Interviewer: The target is a bacterial DUF1289 domain-containing protein.

Target sequence: MKAVQTPCIGICSTTSLGDAVCRGCKRYSFEVINWNSYDGVAKSAVLSRIEKLICQILENKLQIFSVPNLKMGLEKAKIPYDPSLSPYCWLHNLLKKNHQQIDNLREYGVCALPEFSDVSLTALSETIERELLVLCEAHFNRYFDLPRENDRT

Starting minibinder: SLRKKVRKVIRKIAKNFKKYVGKGGSKSNDKSMSAMSKLMLIQTLAIMGLEKGADKLADKLVDDFIDDGLIDFKDDDTAEDIIKKIKKFL

This is the structural model for those sequences.
């Protein structure tokens, strides 16, 4: 298990702002609160859920036409990636944290689907993060609705 | 077996979280809160189609309940008996 990267170091929008889903790491509030008590199996399950949602969002916007080129590009740029994760997760991290260093996405074996071909990488990254958060929140609310009273005010 | 019955009930409670847990998280003890978080994660995994992960986590919660002595289940407990005992613990 990769214990080096805790997605949110001690403070997360779930605990500090009361969000049900962390805006950064996309873990649910109860997952953040209980993270240190989870064993490796539970941690891996949570990260796998988030990975699956990442893939869903990215597959609708981008195509990885060469995984070897993506891997080689990441290595040349010295951008770390976890080989055990989906290449879409590598791509997500690339766009989220490094999009300003990318002159040509095709050099990474990636192209935007036609609908997004004229969108800047900065705008695409912002859209991806916004839609991913919305998706994560919809899943949380569907099954765990914070139901005290629907009108909290 | 008893452990399989308890796992099935755990999966049922997680699937119907709103119904069985109610105002969830109102209990203040660490064991109840940990069980609550596992129930929520079990159902999240099941909804995402990760059935093996959900079952594995449900088995972990069975271990917590039985091996840690948190809930006393009897071999002849019905599914309803098990539900009541888990709800009372939460």
């Amino acid at each position: 298990m990769k214990a080096v990267q805790t997605p949110c170091i001690g403070i997360c929008s779930t605990t500090s702002l009361g969000d049900a889903v962390c805006r950064g790491c996309k873990r649910y509030s109860f997952e953040v609160i209980n993270w240190n008590s989870y064993d490796g199996v539970a941690k891996s399950a949570v990260l796998s859920r988030i990975e699956k949602l990442i893939c869903q969002i990215l597959e609708n916007k981008l195509q990885i036409f060469s995984v070897p080129n993506l891997k080689m590009g990441l290595e040349k740029a010295k951008i770390p990636y976890d080989p055990s994760l989906s290449p879409y997760c590598w791509l997500h991290n690339l766009l989220k944290k490094n999009h300003q260093q990318i002159d040509n996405l095709r050099e990474y074996g990636v192209c935007a689907l036609p609908e997004f071909s004229d969108v800047s990488l900065t705008a695409l990254s912002e859209t991806i993060e916004r839609e991913l958060l919305v998706l994560c929140e919809a899943h949380f609310n569907r099954y765990f609705d914070l139901p005290r009273e629907n009108d909290r005010t | 077996s008893l452990r399989k019955k308890v796992r099935k009930v755990i999966r049922k409670i997680a699937k119907n979280f709103k119904k069985y847990v109610g105002k969830g998280g109102s209990k203040s003890n660490d064991k109840s809160m940990s069980a609550m978080s596992k129930l929520m994660l079990i159902q999240t995994l099941a909804i995402m189609g990760l059935e093996k992960g959900a079952d594995k986590l449900a088995d972990k919660l069975v271990d917590d309940f039985i091996d840690d002595g948190l809930i006393d289940f009897k071999d002849d407990d019905t599914a309803e008996d098990i539900i009541k005992k888990i709800k009372k613990f939460l």

Designer: Every structure and outcome here is computed, not measured.

Interviewer: The first design makes D30K and L50Q in the binder, which starts without a reliable pose or contacts. What is predicted for binding?

Designer: Improvement, and a large one. Q50 rests against target V41, while K30 makes no lasting contact. Either mutation could be responsible. This becomes the parent, the design that further mutations build on.

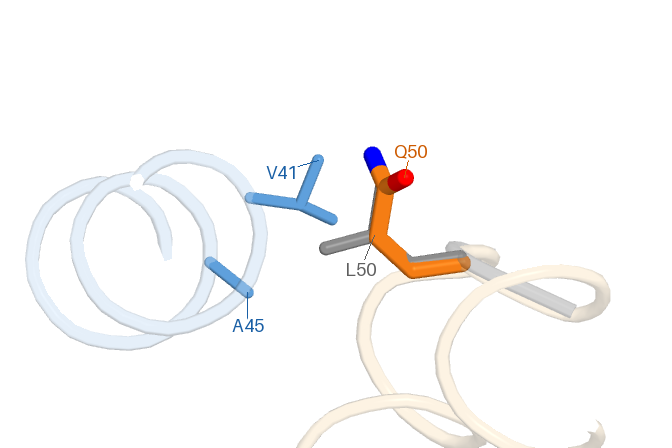
L50Q near target V41 and A45, with the starting binder overlaid on the new pose, the old side chain gray, the new orange and target residues blue. The close-ups each come from a single predicted structure, whose polar contacts are dashed; a bond that most other predictions lack is treated as absent in the text.

Interviewer: Binder I47, in helix 3, lies against target Y143. Is modelled binding preserved, improved or reduced by I47M?

Designer: Reduced, so the parent stays. Methionine keeps Y143 and also reaches target R49, but the stiffer, branched isoleucine may fit better.

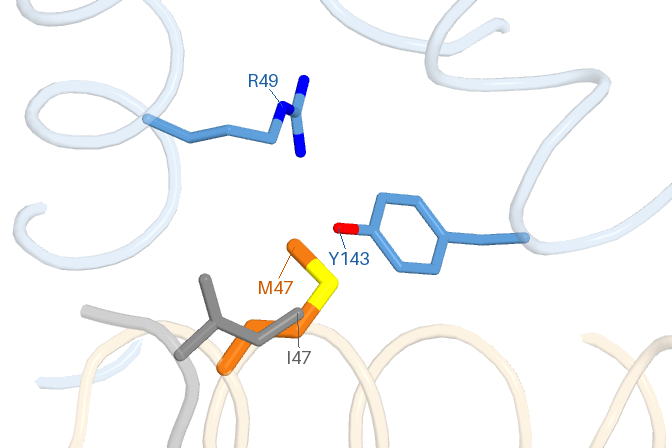
I47M with target R49 and Y143.

Interviewer: Next come T44I, M48E and F65L. T44 grazes target F30, E31, V46, R49 and F144, M48 lies on target A45, S48 and R49, and F65 has no stable contact. What is the expected effect?

Designer: Stronger binding, making this the parent. The pose shifts, I44 nestles against target Y28, Y143 and F144, and E48 hydrogen-bonds to Y143. L65 stays off the interface. A hydrophobic side chain among rings and an acceptor for tyrosine's hydroxyl both make sense, though neither is isolated.

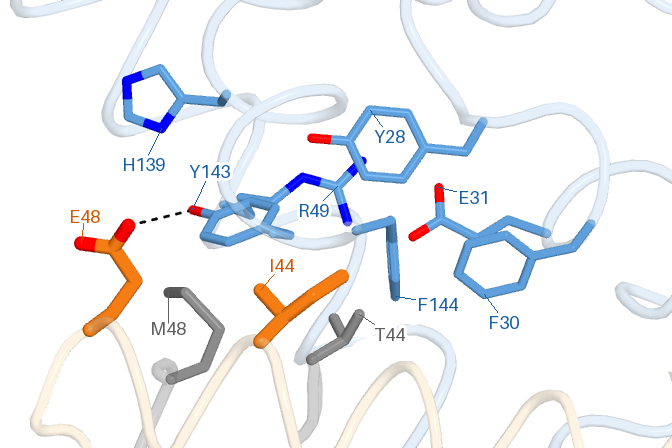
T44I and M48E with target Y28, F30, E31, R49, H139, Y143 and F144.

Interviewer: Binder L41 sits among target F30, E31, Y38, A42 and V46. Would L41E be a predicted gain or loss?

Designer: A large loss, with no dependable pose left. Burying a charge in a mostly hydrophobic pocket, beside acidic E31, is probably too costly.

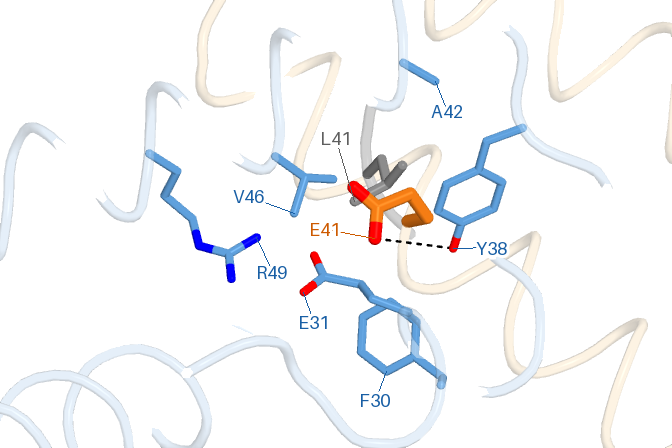
L41E with target F30, E31, Y38, A42, V46 and R49.

Interviewer: Binder M33 only brushes target I33 and N34. What is the computed consequence of M33L?

Designer: Essentially none, so methionine stays. Leucine grazes N34, and binder K18 loses a salt bridge to target D145 at no evident cost. Swapping hydrophobic residues at this edge seems to matter little.

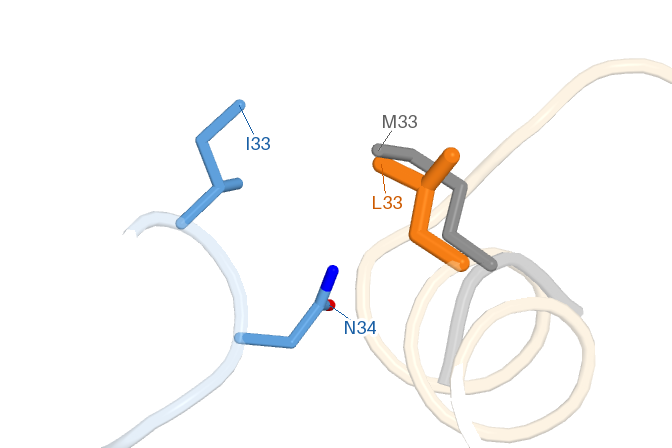
M33L with target I33 and N34.

Interviewer: And M33Q, replacing the same lightly touching methionine: is predicted binding preserved, improved or reduced?

Designer: Improved, and it becomes the parent. Glutamine also just grazes target N34, so contacts don't explain it. A polar residue may suit this rim position.

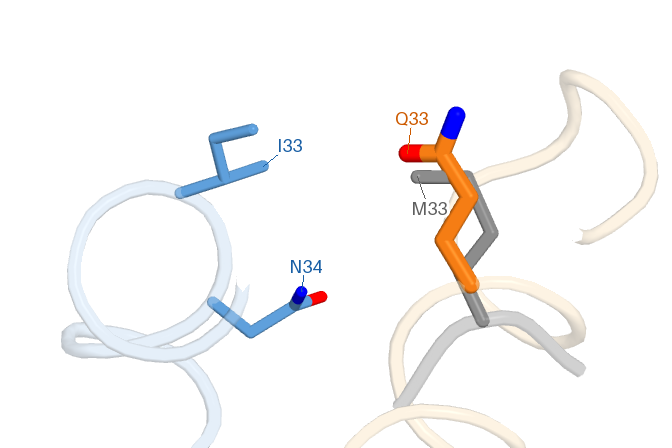
M33Q with target I33 and N34.

Interviewer: Now S37T, M40A and Q43L. Binder S37 fits against target F30, N34 and Y38, hydrogen-bonding to Y38. M40 touches target F30 and F144, while Q43 touches F144 and hydrogen-bonds to the Y143 backbone. What should we expect?

Designer: Much weaker binding, so none is kept. The pose moves, A40 retains its partners, and T37 and L43 barely reach the target. Both hydrogen bonds disappear, as do those from binder S34 to target N34 and S37. Losing that network probably hurts, though blame can't be divided.

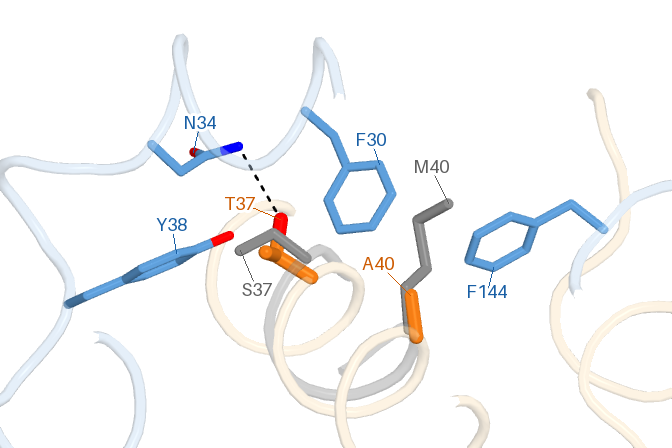
S37T and M40A with target F30, N34, Y38 and F144.

Interviewer: Would S37K alone, replacing that serine bonded to target Y38, be a gain or a loss?

Designer: A predicted loss. Lysine only skims target F30, I33 and N34, the pose shifts, and the hydrogen bonds from binder positions 34 and 37 vanish again. The spot seems to need something as small as serine, which stays.

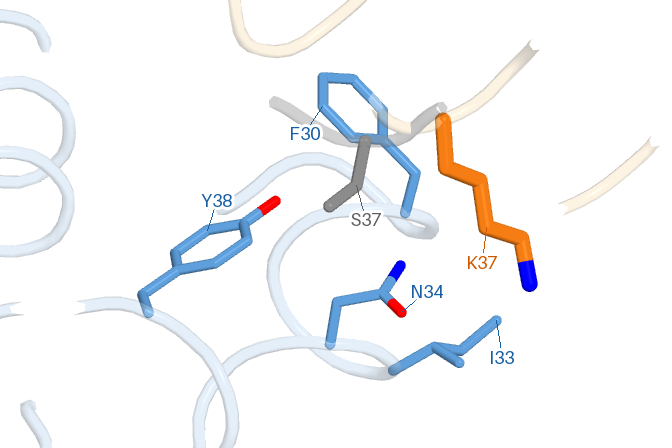
S37K with target F30, I33, N34 and Y38.

Interviewer: Take K18F, I47V and E48W. K18 grazes target L146, I47 touches target Y143, and E48 hydrogen-bonds to Y143 and forms a salt bridge with target R142. Your prediction?

Designer: Decline, and a steep one. No credible pose remains. Tryptophan cannot replace glutamate's charge pairing, a plausible cause, but the other mutations may contribute.

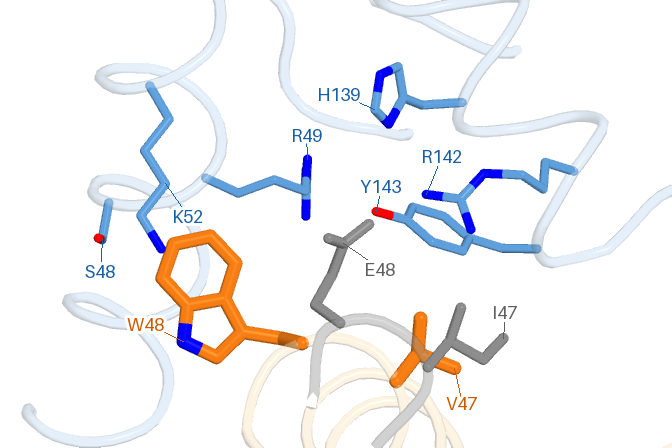
E48W and I47V overlaid on the parent's pose, with target S48, R49, K52, H139, R142 and Y143.

Interviewer: Q43 contacts target F144 and the Y143 backbone, while binder D63 has no lasting partner. How does modelled binding fare with Q43R and D63N?

Designer: It improves, giving a new parent. R43 keeps those contacts, lies along Y143 and adds a salt bridge to target D145. Binder F17 also meets F144. N63 remains uninvolved, so arginine is the likelier contributor.

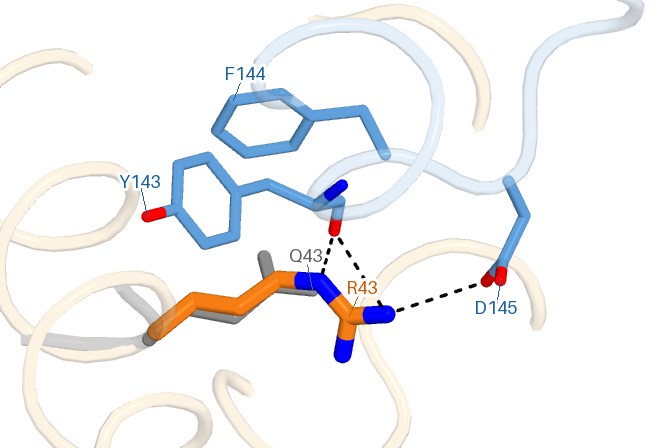
Q43R with target Y143, F144 and D145.

Interviewer: What is expected from L2K with R43Q? L2 has no steady target contact, and R43 engages target Y143, F144 and D145.

Designer: Much weaker binding, so both are dropped. Glutamine keeps the backbone hydrogen bond but loses the salt bridge, supporting arginine's value. The fall exceeds the earlier gain, though, so K2 may also matter despite staying off the interface.

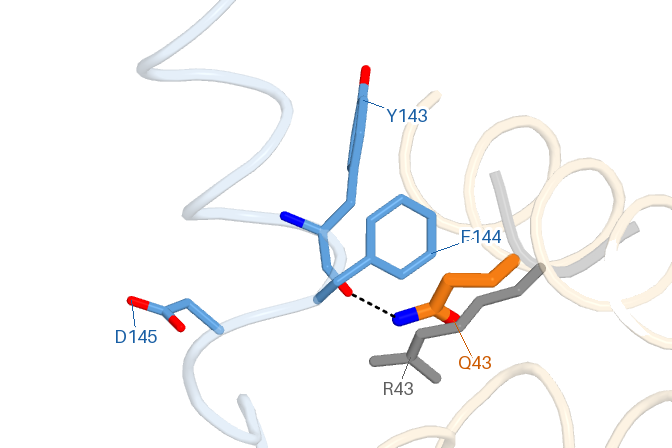
R43Q with target Y143, F144 and D145.

Interviewer: Consider K18H, K38Y and I44A. Binder K18 brushes target D145, K38 rests on target Y38, and I44 meets target Y28, Y143 and F144. Predicted gain or loss?

Designer: Neither, so the parent stands. A44 retains only Y143. However, H18 contacts target F144 and D145, and the new tyrosine adds target A42 and hydrogen bonds to target D39. Gains and losses may cancel.

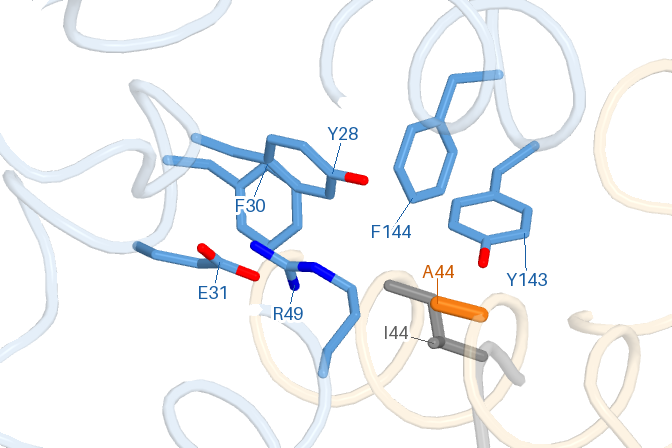
I44A with target Y28, F30, E31, R49, Y143 and F144.

Interviewer: Now L41V, L45F and K56G. L41 fills its pocket by target F30 and Y38, L45 touches target A45, and K56, in helix 4, touches target V41. What happens to computed binding?

Designer: It declines sharply, and none is kept. Valine reaches only F30 and Y38, F45 adds target A42, and G56 loses contact. An underfilled pocket and a helix loosened by glycine are both plausible causes.

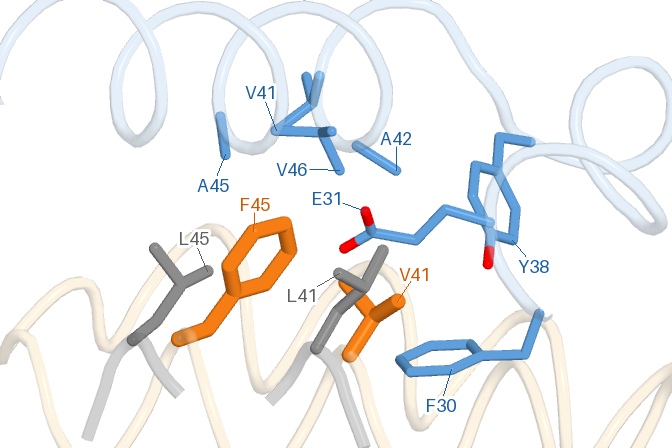
L41V and L45F with target F30, E31, Y38, V41, A42, A45 and V46.

Interviewer: Q33 brushes target I33 and N34, and L41 occupies that same pocket. With Q33Y and L41F, is predicted binding preserved, improved or reduced?

Designer: Greatly reduced. Y33 settles on target I33, and F41 keeps the pocket contacts except E31. But binder S34 loses its hydrogen bonds, and binder S37 trades its bond to target Y38 for one to N34. Either ring might be crowding the helix.

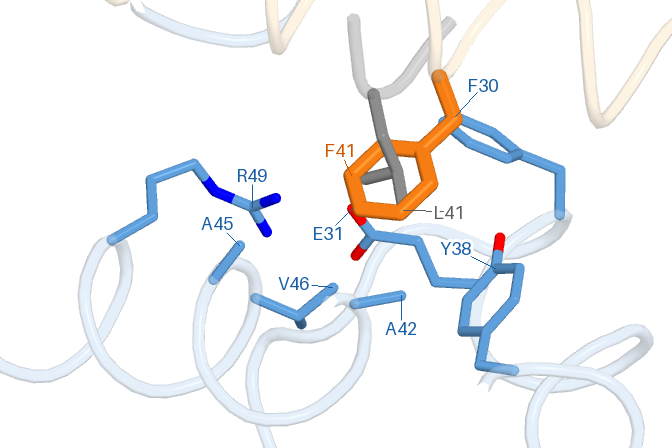
L41F with target F30, E31, Y38, A42, A45, V46 and R49.

Interviewer: What is expected of S34D, I44L and L45R? Binder S34 hydrogen-bonds to target N34 and S37, I44 sits against target Y28, Y143 and F144, and L45 against target A45.

Designer: Much weaker binding. L44 keeps its partners and R45 hydrogen-bonds to the target V41 backbone, but D34 barely reaches N34. The pose shifts and binder L41 leaves target F30, suggesting the mutations together unseat the helix.

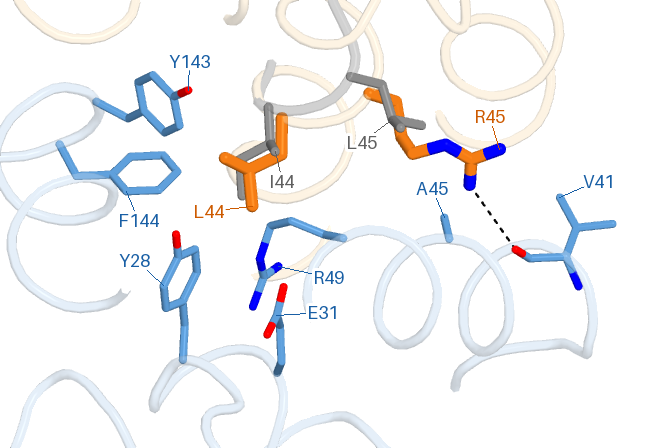
I44L and L45R with target Y28, E31, V41, A45, R49, Y143 and F144.

Interviewer: Which design is best overall?

Designer: The parent carrying D30K, M33Q, Q43R, T44I, M48E, L50Q, D63N and F65L. It has a confident pose and is predicted to bind far better than the start.

Final sequence: SLRKKVRKVIRKIAKNFKKYVGKGGSKSNKKSQSAMSKLMLIRILAIEGQEKGADKLADKLVNDLIDDGLIDFKDDDTAEDIIKKIKKFL

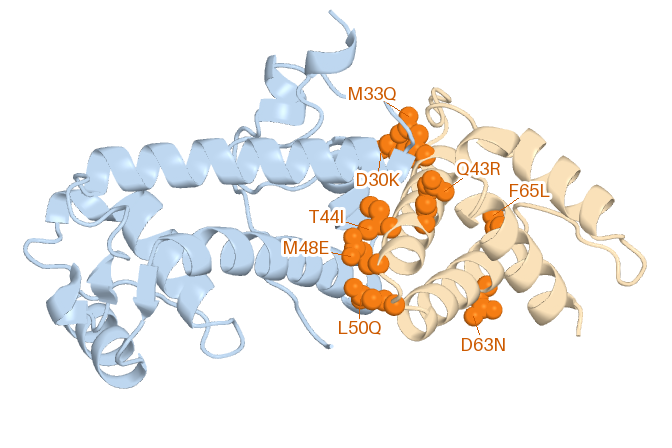
The final complex, with the target pale blue, the binder pale orange and side chains that differ from the start as orange spheres.

Interviewer: What does this target want from a binder?

Designer: The predictions favor an interface carried by helix 3. Leucine at 41 fills the pocket around target F30, Y38, A42 and V46, and every design replacing it fares much worse. Hydrophobic M40, I44 and I47 cover the target's aromatic patch, including Y143 and F144, although alanine at 44 is tolerated alongside other mutations.

Around that core, they favor R43 paired with target D145, E48 with target R142 and Y143, small hydrogen-bonding serines at 34 and 37, and glutamine at 33. Helix 4 adds support near target D39, V41 and A42. They argue against charge at 41, bulk at 37, methionine at 47, and giving up either the serines' hydrogen bonds or the salt bridges at 43 and 48.